Changes to a minibinder against an HNH nuclease domain-containing protein

The target was an HNH nuclease domain-containing protein from Bacillota.

Target sequence: MFDFDIYCLPNEKWKDIPDYEGIYQASTLGRIRTVDNKITQSTRHGTRMWRGRILKNKTKIPDKSGYKVTLWKNKKAIDYLVARLVCATFYGKNDNMTVNHKNGNRFDNRIDNLEWLSLADNVKHAFNNDLAYQEKITLKNNGNIFQFRSMAQASIFLKRNKGYVSGRLKENKDIKDINGEVYEVIGF

Starting binder sequence: DLERTLDAIDSFLSKADSAFDMMAAEIEQIEEDYEKERNAAEEKGDEDAGEEIAQSEEDALEEMDEVVAEKQEMMNDQYNILEAKLQ

In silico complex, binder last:
């Protein structure tokens, strides 16, 4: 069985990932897990059984791509963008399209934020959102200081699209995370 | 002495940025090293080793998350000291 912390996420639903039924599942909140009691064969250990676990999403810092995970099946390992796995699981497979994050945050893999797009539509979406802001920024919230190499990084930290912070500053509006917490700009 | 305090804050923020860049590079190196081990396990079709490697990588990355969090806390404390001097 999964550990207790996994069972404490309300309103999260899990479904088998296409082509990985009975092995891996994706959640409506963008998490990937192994099913409980996964079995492997080993020359050293014989037959082993593993408890289900939530996979740790991988990415480089600064964020250059979305989250990735590695899935094993039939003695082969394949790397996947988590967004594609989640989108395929809940909206159906679509090998001819790309996944799009509606709010521009490549770390936000909730099903409400994902959709399939053609390549042409994806390019159009990128032009409608200003890309990559390179200016450093320092934010403050409740006495805590947060430094970012760029406003895009700060936006991602706030779980917003890359242009969020620069856009809010351009409009003289408050900078808030998705929970409504206000962050004050104290440096560039 | 407002100007000196503002210069100290600017120097501090520059050093903090450099420190976080170094930690980011270490995280990337961890991921690259474990990718090599995973590829070797895949070449042998060794899913058991694959599972061990995945859990070891997750542990190493979690340790780095803790290092980053500790550095962030230290930077917050130091910034608050400098900011207090603006009064």
């Amino acid at each position: 069985m999964f550990d207790f912390d996994i069972y404490c996420l309300p309103n999260e639903k899990w479904k088998d990932i296409p082509d990985y039924e009975g092995i891996y599942q994706a959640s409506t909140l963008g998490r990937i897990r192994t099913v409980d009691n996964k079995i492997t064969q080993s020359t050293r250990h014989g037959t082993r059984m593993w408890r289900g676990r939530i996979l740790k999403n991988k990415t480089k810092i600064p964020d250059k791509s979305g989250y990735k995970v590695t899935l094993w099946k039939n003695k082969k390992a394949i790397d996947y963008l988590v967004a594609r796995l989640v989108c395929a699981t809940f909206y159906g497979k679509n090998d001819n399209m790309t996944v799009n994050h509606k709010n521009g945050n490549r770390f936000d893999n909730r099903i409400d934020n994902l959709e399939w797009l053609s390549l042409a539509d994806n390019v159009k979406h990128a032009f409608n959102n200003d890309l990559a802001y390179q200016e450093k920024i320092t934010l403050k919230n409740n006495g805590n200081i947060f430094q970012f190499r760029s406003m895009a990084q700060a936006s991602i930290f706030l779980k917003r699209n890359k242009g969020y912070v620069s856009g809010r500053l351009k409009e003289n509006k408050d900078i808030k995370d998705i929970n409504g917490e206000v962050y004050e700009v104290i440096g560039f | 002495d407002l100007e000196r305090t503002l210069d100290a804050i600017d120097s501090f923020l520059s050093k903090a940025d450099s420190a976080f860049d170094m930690m980011a590079a270490e995280i990337e190196q961890i991921e690259e090293d474990y990718e090599k081990e995973r590829n070797a396990a895949e070449e042998k079709g060794d899913e058991d080793a694959g599972e061990e490697i995945a859990q070891s990588e997750e542990d190493a990355l979690e340790e780095m998350d803790e290092v980053v969090a500790e550095k962030q806390e230290m930077m917050n404390d130091q910034y608050n000291i400098l900011e207090a001097k603006l009064q």

All structures and binding effects described here came from computational prediction, and none was measured.

The first variant, E28P, E51L, Q55L and E62Q, was predicted to lose much of the starting binder's affinity. Binder E51 had formed salt bridges with target K38 and R53, E62 had paired with target K56, and Q55 had rested against target W50 and R53. The variant could not be placed reliably. Lost charges may have contributed, as may a proline disrupting the first helix. The starting design remained the parent, the basis for further changes.

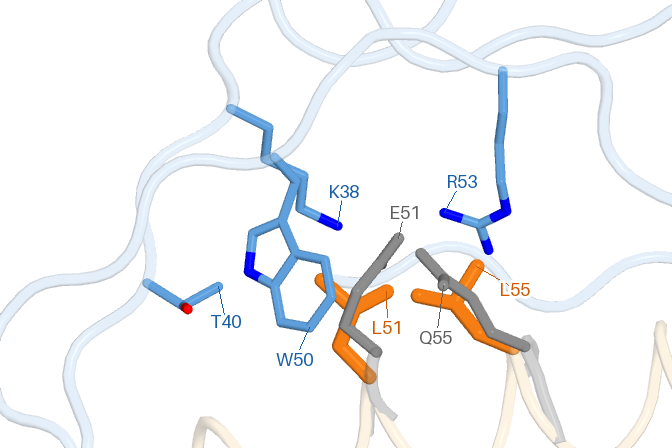
E51L and Q55L on the parent's pose near target K38, W50 and R53, with old side chains gray, new ones orange and target residues blue. The close-ups each come from a single predicted structure, whose polar contacts are dashed; a bond that most other predictions lack is treated as absent in the text.

For D48Y, Q55W and N76Y, the predicted outcome relative to the parent was a loss. Binder D48 had hydrogen-bonded to target T40 and S42 and paired with R48, while binder N76 had hydrogen-bonded to target N144 and I145. Tyrosine at 48 gave up the charge and added bulk in a polar site, a plausible cost, though no dependable pose emerged to show it.

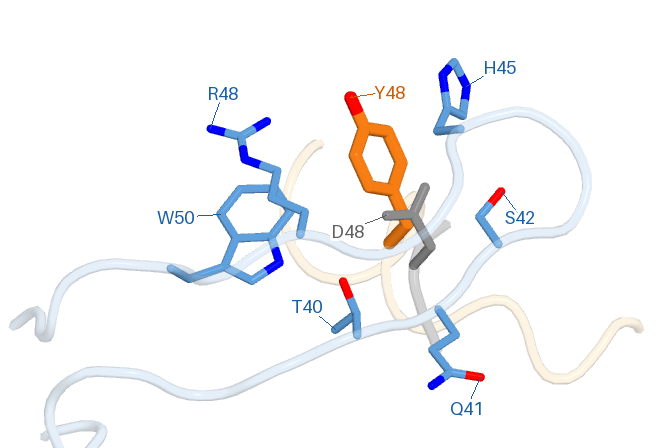
D48Y beside target T40, S42 and R48.

Against the target, the A16H, D46I and D48Y variant was predicted to perform far worse than the parent. Binder A16 and D46 had only grazed target Q147 and W72, respectively, so the disturbed polar network around D48 was the more obvious suspect. With the pose uncertain, the other changes could not be cleared.

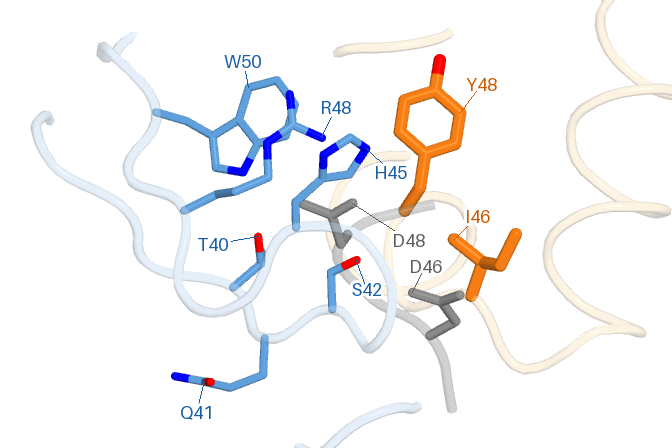
D48Y and D46I on the parent's pose near target T40, S42 and R48.

With E31D, E47I and E62I, predicted binding deteriorated sharply. Binder E31 had hydrogen-bonded to the backbone of target T59, E47 to the backbone of target N74 and K75, and E62 had paired with target K56. Aspartate has a shorter reach, and an isoleucine side chain offers neither hydrogen bonds nor charge, which may explain why the variant found no convincing position.

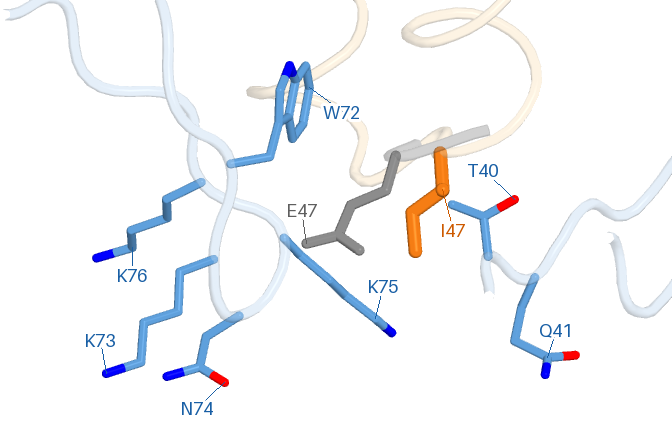
E47I on the parent's pose beside target W72, N74 and K75.

Swapping in A41M and E42Q left a much weaker binder in the prediction. Both positions, late in the first helix, had touched target W72, and E42 had also contacted target K76 and the backbone of A77. Methionine may have crowded the tryptophan, or glutamine may have weakened attraction to the nearby lysines. The model gave no trustworthy arrangement to distinguish these ideas.

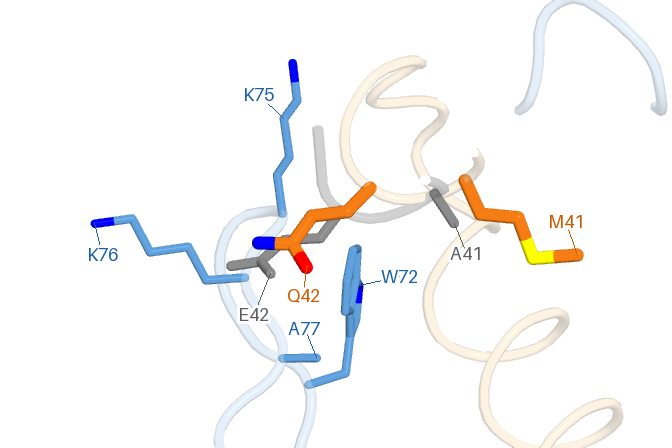
E42Q and A41M beside target W72, K76 and A77.

The D48N and N76I variant suffered a large loss of predicted affinity, and its placement was unresolved. Asparagine roughly preserved the shape of binder D48 but could not form its salt bridge with target R48, hinting that charge mattered there. However, N76I also removed side-chain hydrogen bonding near target N144 and I145.

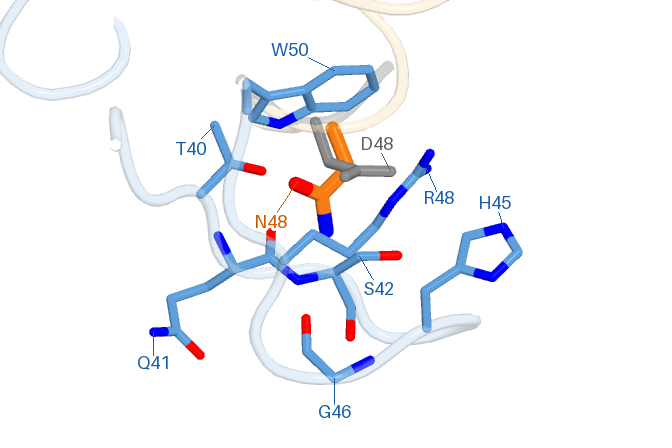
D48N on the parent's pose near target T40, S42 and R48.

The computed outcome for D21E and R38I was a heavy loss against the parent. Binder D21 had paired with target R149, and binder R38 had paired with target D79 while lying against T70 and A77. D21E kept its charge, so losing the arginine's reach and salt bridge seemed the likelier cause, although no credible complex was available to check.

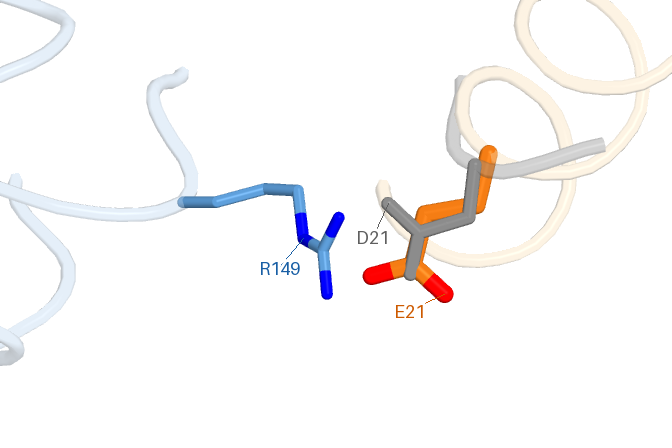
D21E on the parent's pose beside target R149.

The A54K and E58Q variant was expected to perform far below the parent. Binder E58 had formed a salt bridge with target R53 and touched K56, while binder A54 had just brushed R53. Removing an acid and adding a base opposite these positive residues probably made the surfaces less compatible, and the binding geometry became uncertain.

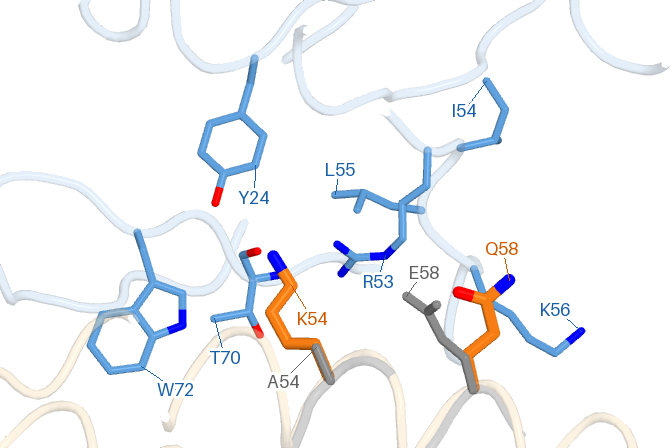
E58Q and A54K on the parent's pose near target R53, K56 and W72.

For A16W, E31R, E58L and Q72D, modelled binding fell steeply, with no reliable pose. E58L again removed the partner of target R53. E31R put a positive charge near target K58 and K60, where glutamate had hydrogen-bonded to the T59 backbone. Binder Q72 had also contacted target I145 and F146, so several disruptions could have contributed.

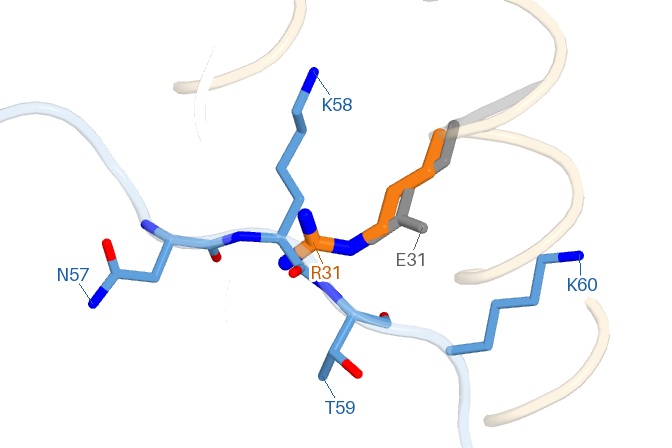
E31R on the parent's pose near target K58, T59 and K60.

Introducing E28P, E42Q, D48K and E51D gave a weaker predicted binder. D48K set a lysine opposite target R48, and E51D shortened the acid that had reached target K38 and R53. Repulsion was a reasonable explanation, but the proline and the neutralized E42 confounded it, and the complex was poorly defined. The starting design was still the parent.

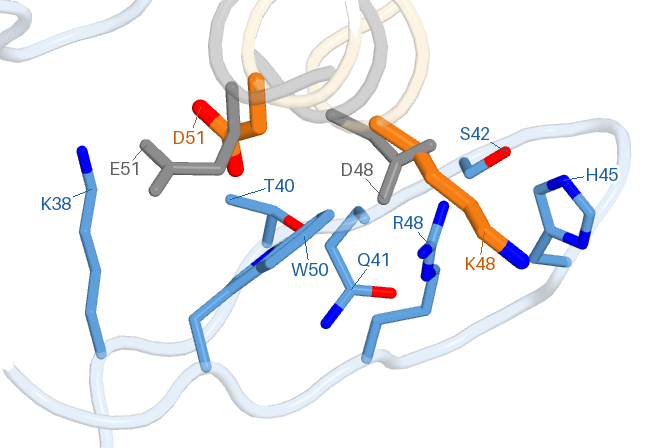
D48K and E51D on the parent's pose near target K38, R48 and W50.

The E51L, A54T and N76Q variant gained predicted affinity and became the parent. In the second helix, binder L51 gave up the salt bridges to target K38 and R53 and nestled against K38, W50 and W72. Leucine plausibly suited these aromatic rings and the hydrocarbon stretch of the lysine. Binder T54 touched target T70 and hydrogen-bonded to W72, whereas alanine had made little contact. Binder Q76 had no consistent partner.

The pose also shifted. Binder L13 and D21 left target Q147 and R149, while binder A24, I27 and R38 gained contacts with target P62, I61 and W72, respectively. No single change could be credited. E51L had also appeared in the first variant, so its effect either depended on its companions or had been masked by them.

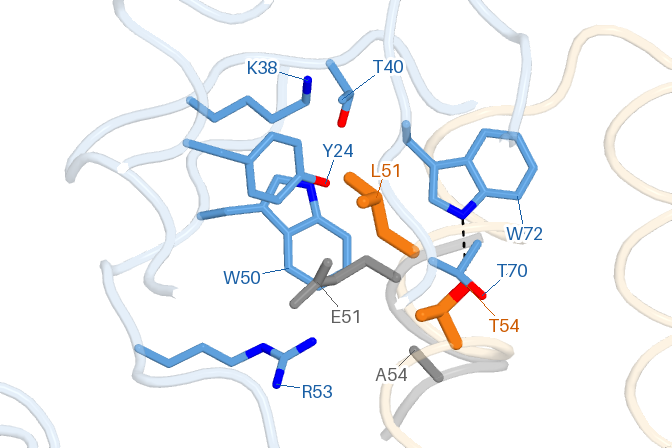
E51L and A54T among target K38, W50, T70 and W72.

With R38N, E52N, E58K and L61T, the predicted outcome against the new parent was a large loss. Binder R38, E52 and E58 had formed salt bridges with target D79, R48 and R53, respectively, and binder L61 had leaned on target K58. The changes removed those charge pairings and aimed a lysine at target R53 and K56, probably explaining the lack of a settled pose.

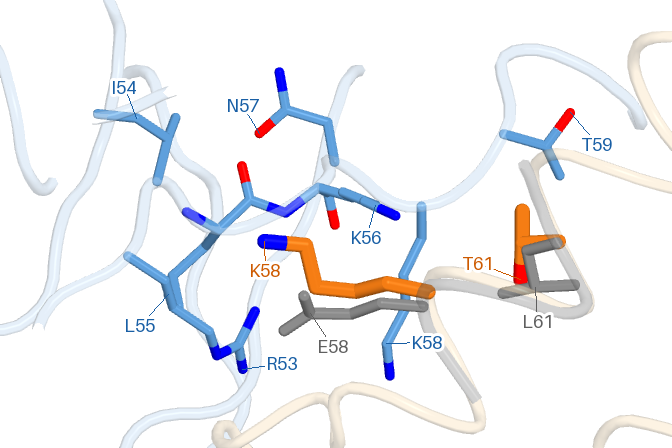
E58K and L61T on the parent's pose near target R53, K56 and K58.

The A16M, E28D, A49L and Q55Y variant was predicted to outperform the parent and replaced it. Binder Q55 had touched only target R53, whereas tyrosine spread across target W50, R53 and L55. An aromatic ring suits tryptophan and arginine neighbors, making this a plausible source of the gain, though it was not isolated and Q55W had earlier belonged to a losing combination. Binder M16 and D28 made no lasting contacts, and L49 just reached target R44. Binder D59 gained a salt bridge with target R53, while the contacts of binder positions 24 and 28 with target P62 disappeared.

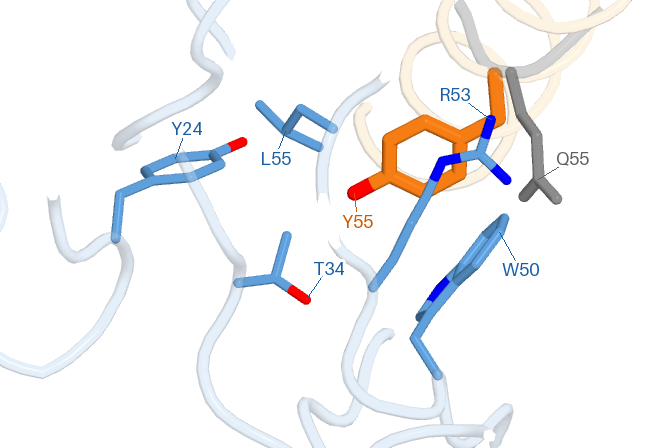
Q55Y beside target W50, R53 and L55.

For E42W, T54Y, E57D and D59Y, computed binding worsened greatly, and the parent was retained. Binder E42 and T54 had both fitted against target W72, where large rings may not have had room. D59Y removed salt bridges with target R53 and K56, and E57D shortened the partner of target K58. The variant could not be positioned with any certainty.

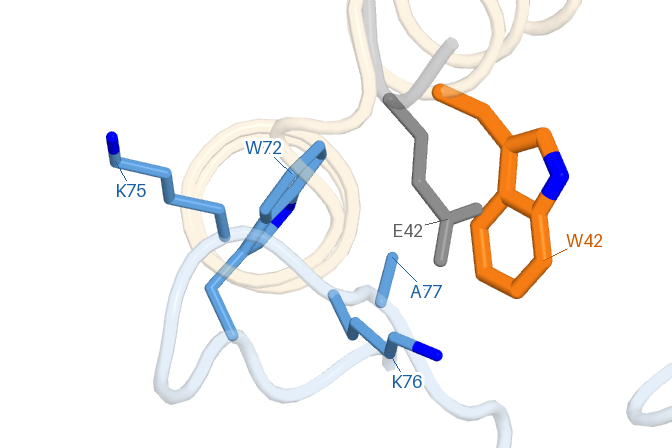
E42W on the parent's pose near target W72, K76 and A77.

Swapping in D65Q and E83V produced a stronger predicted binder, and both changes were kept. Binder D65 had hydrogen-bonded to target T59, whereas glutamine only skimmed T59 and I61. Position 83 had no regular contact before or after. Binder A24 gained contact with target I61, but the contacts did not really explain the improvement.

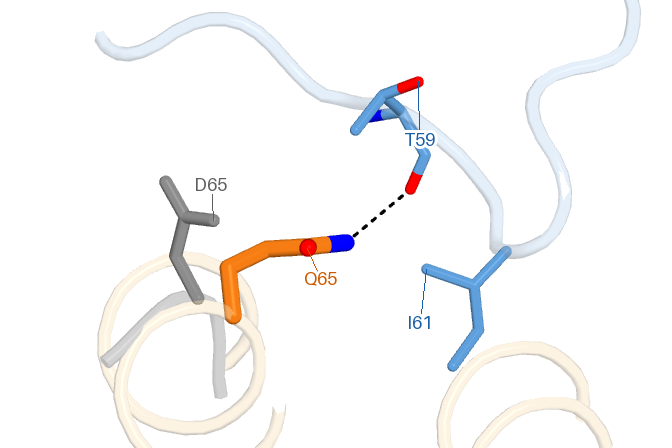
D65Q near target T59 and I61, with the old binder laid onto the new pose.

This was the best design overall, predicted to bind far better than the start and with a confidently modelled interface. It carried A16M, E28D, A49L, E51L, A54T, Q55Y, D65Q, N76Q and E83V.

Final binder sequence: DLERTLDAIDSFLSKMDSAFDMMAAEIDQIEEDYEKERNAAEEKGDEDLGLEITYSEEDALEEMQEVVAEKQEMMQDQYNILVAKLQ

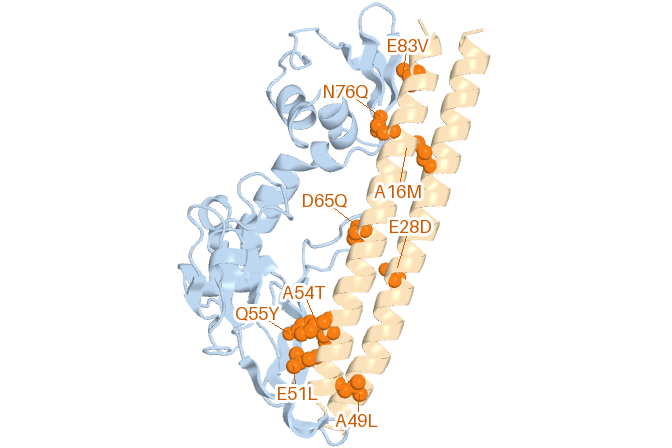
The final complex, with the target pale blue, the binder pale orange and side chains that differ from the start as orange spheres.

The predictions favored a binder that covered target W50 and W72 and surrounded them with acids. At the center, they favored leucine at binder 51, a small hydrogen-bonding threonine at 54 and tyrosine at 55. Around these, binder D48 and E52 paired with target R48, E58 and D59 with R53, D59 and E62 with K56, E57 with K58, and D28 and E31 with K60. Binder E42 and E47 held the target backbone at A77 and K75, with binder R38 lying against target W72. Nonpolar binder A24, I27 and V68 covered target I61. The original contacts with target K140 to Q147 appeared dispensable.

The predictions disfavored combinations that neutralized or reversed those acids, especially at binder 48 and 58, replaced binder R38, added bulk at binder 41, 42 or 54, or put proline in the first helix. Every variant combined changes, so these preferences remained inferences about individual positions.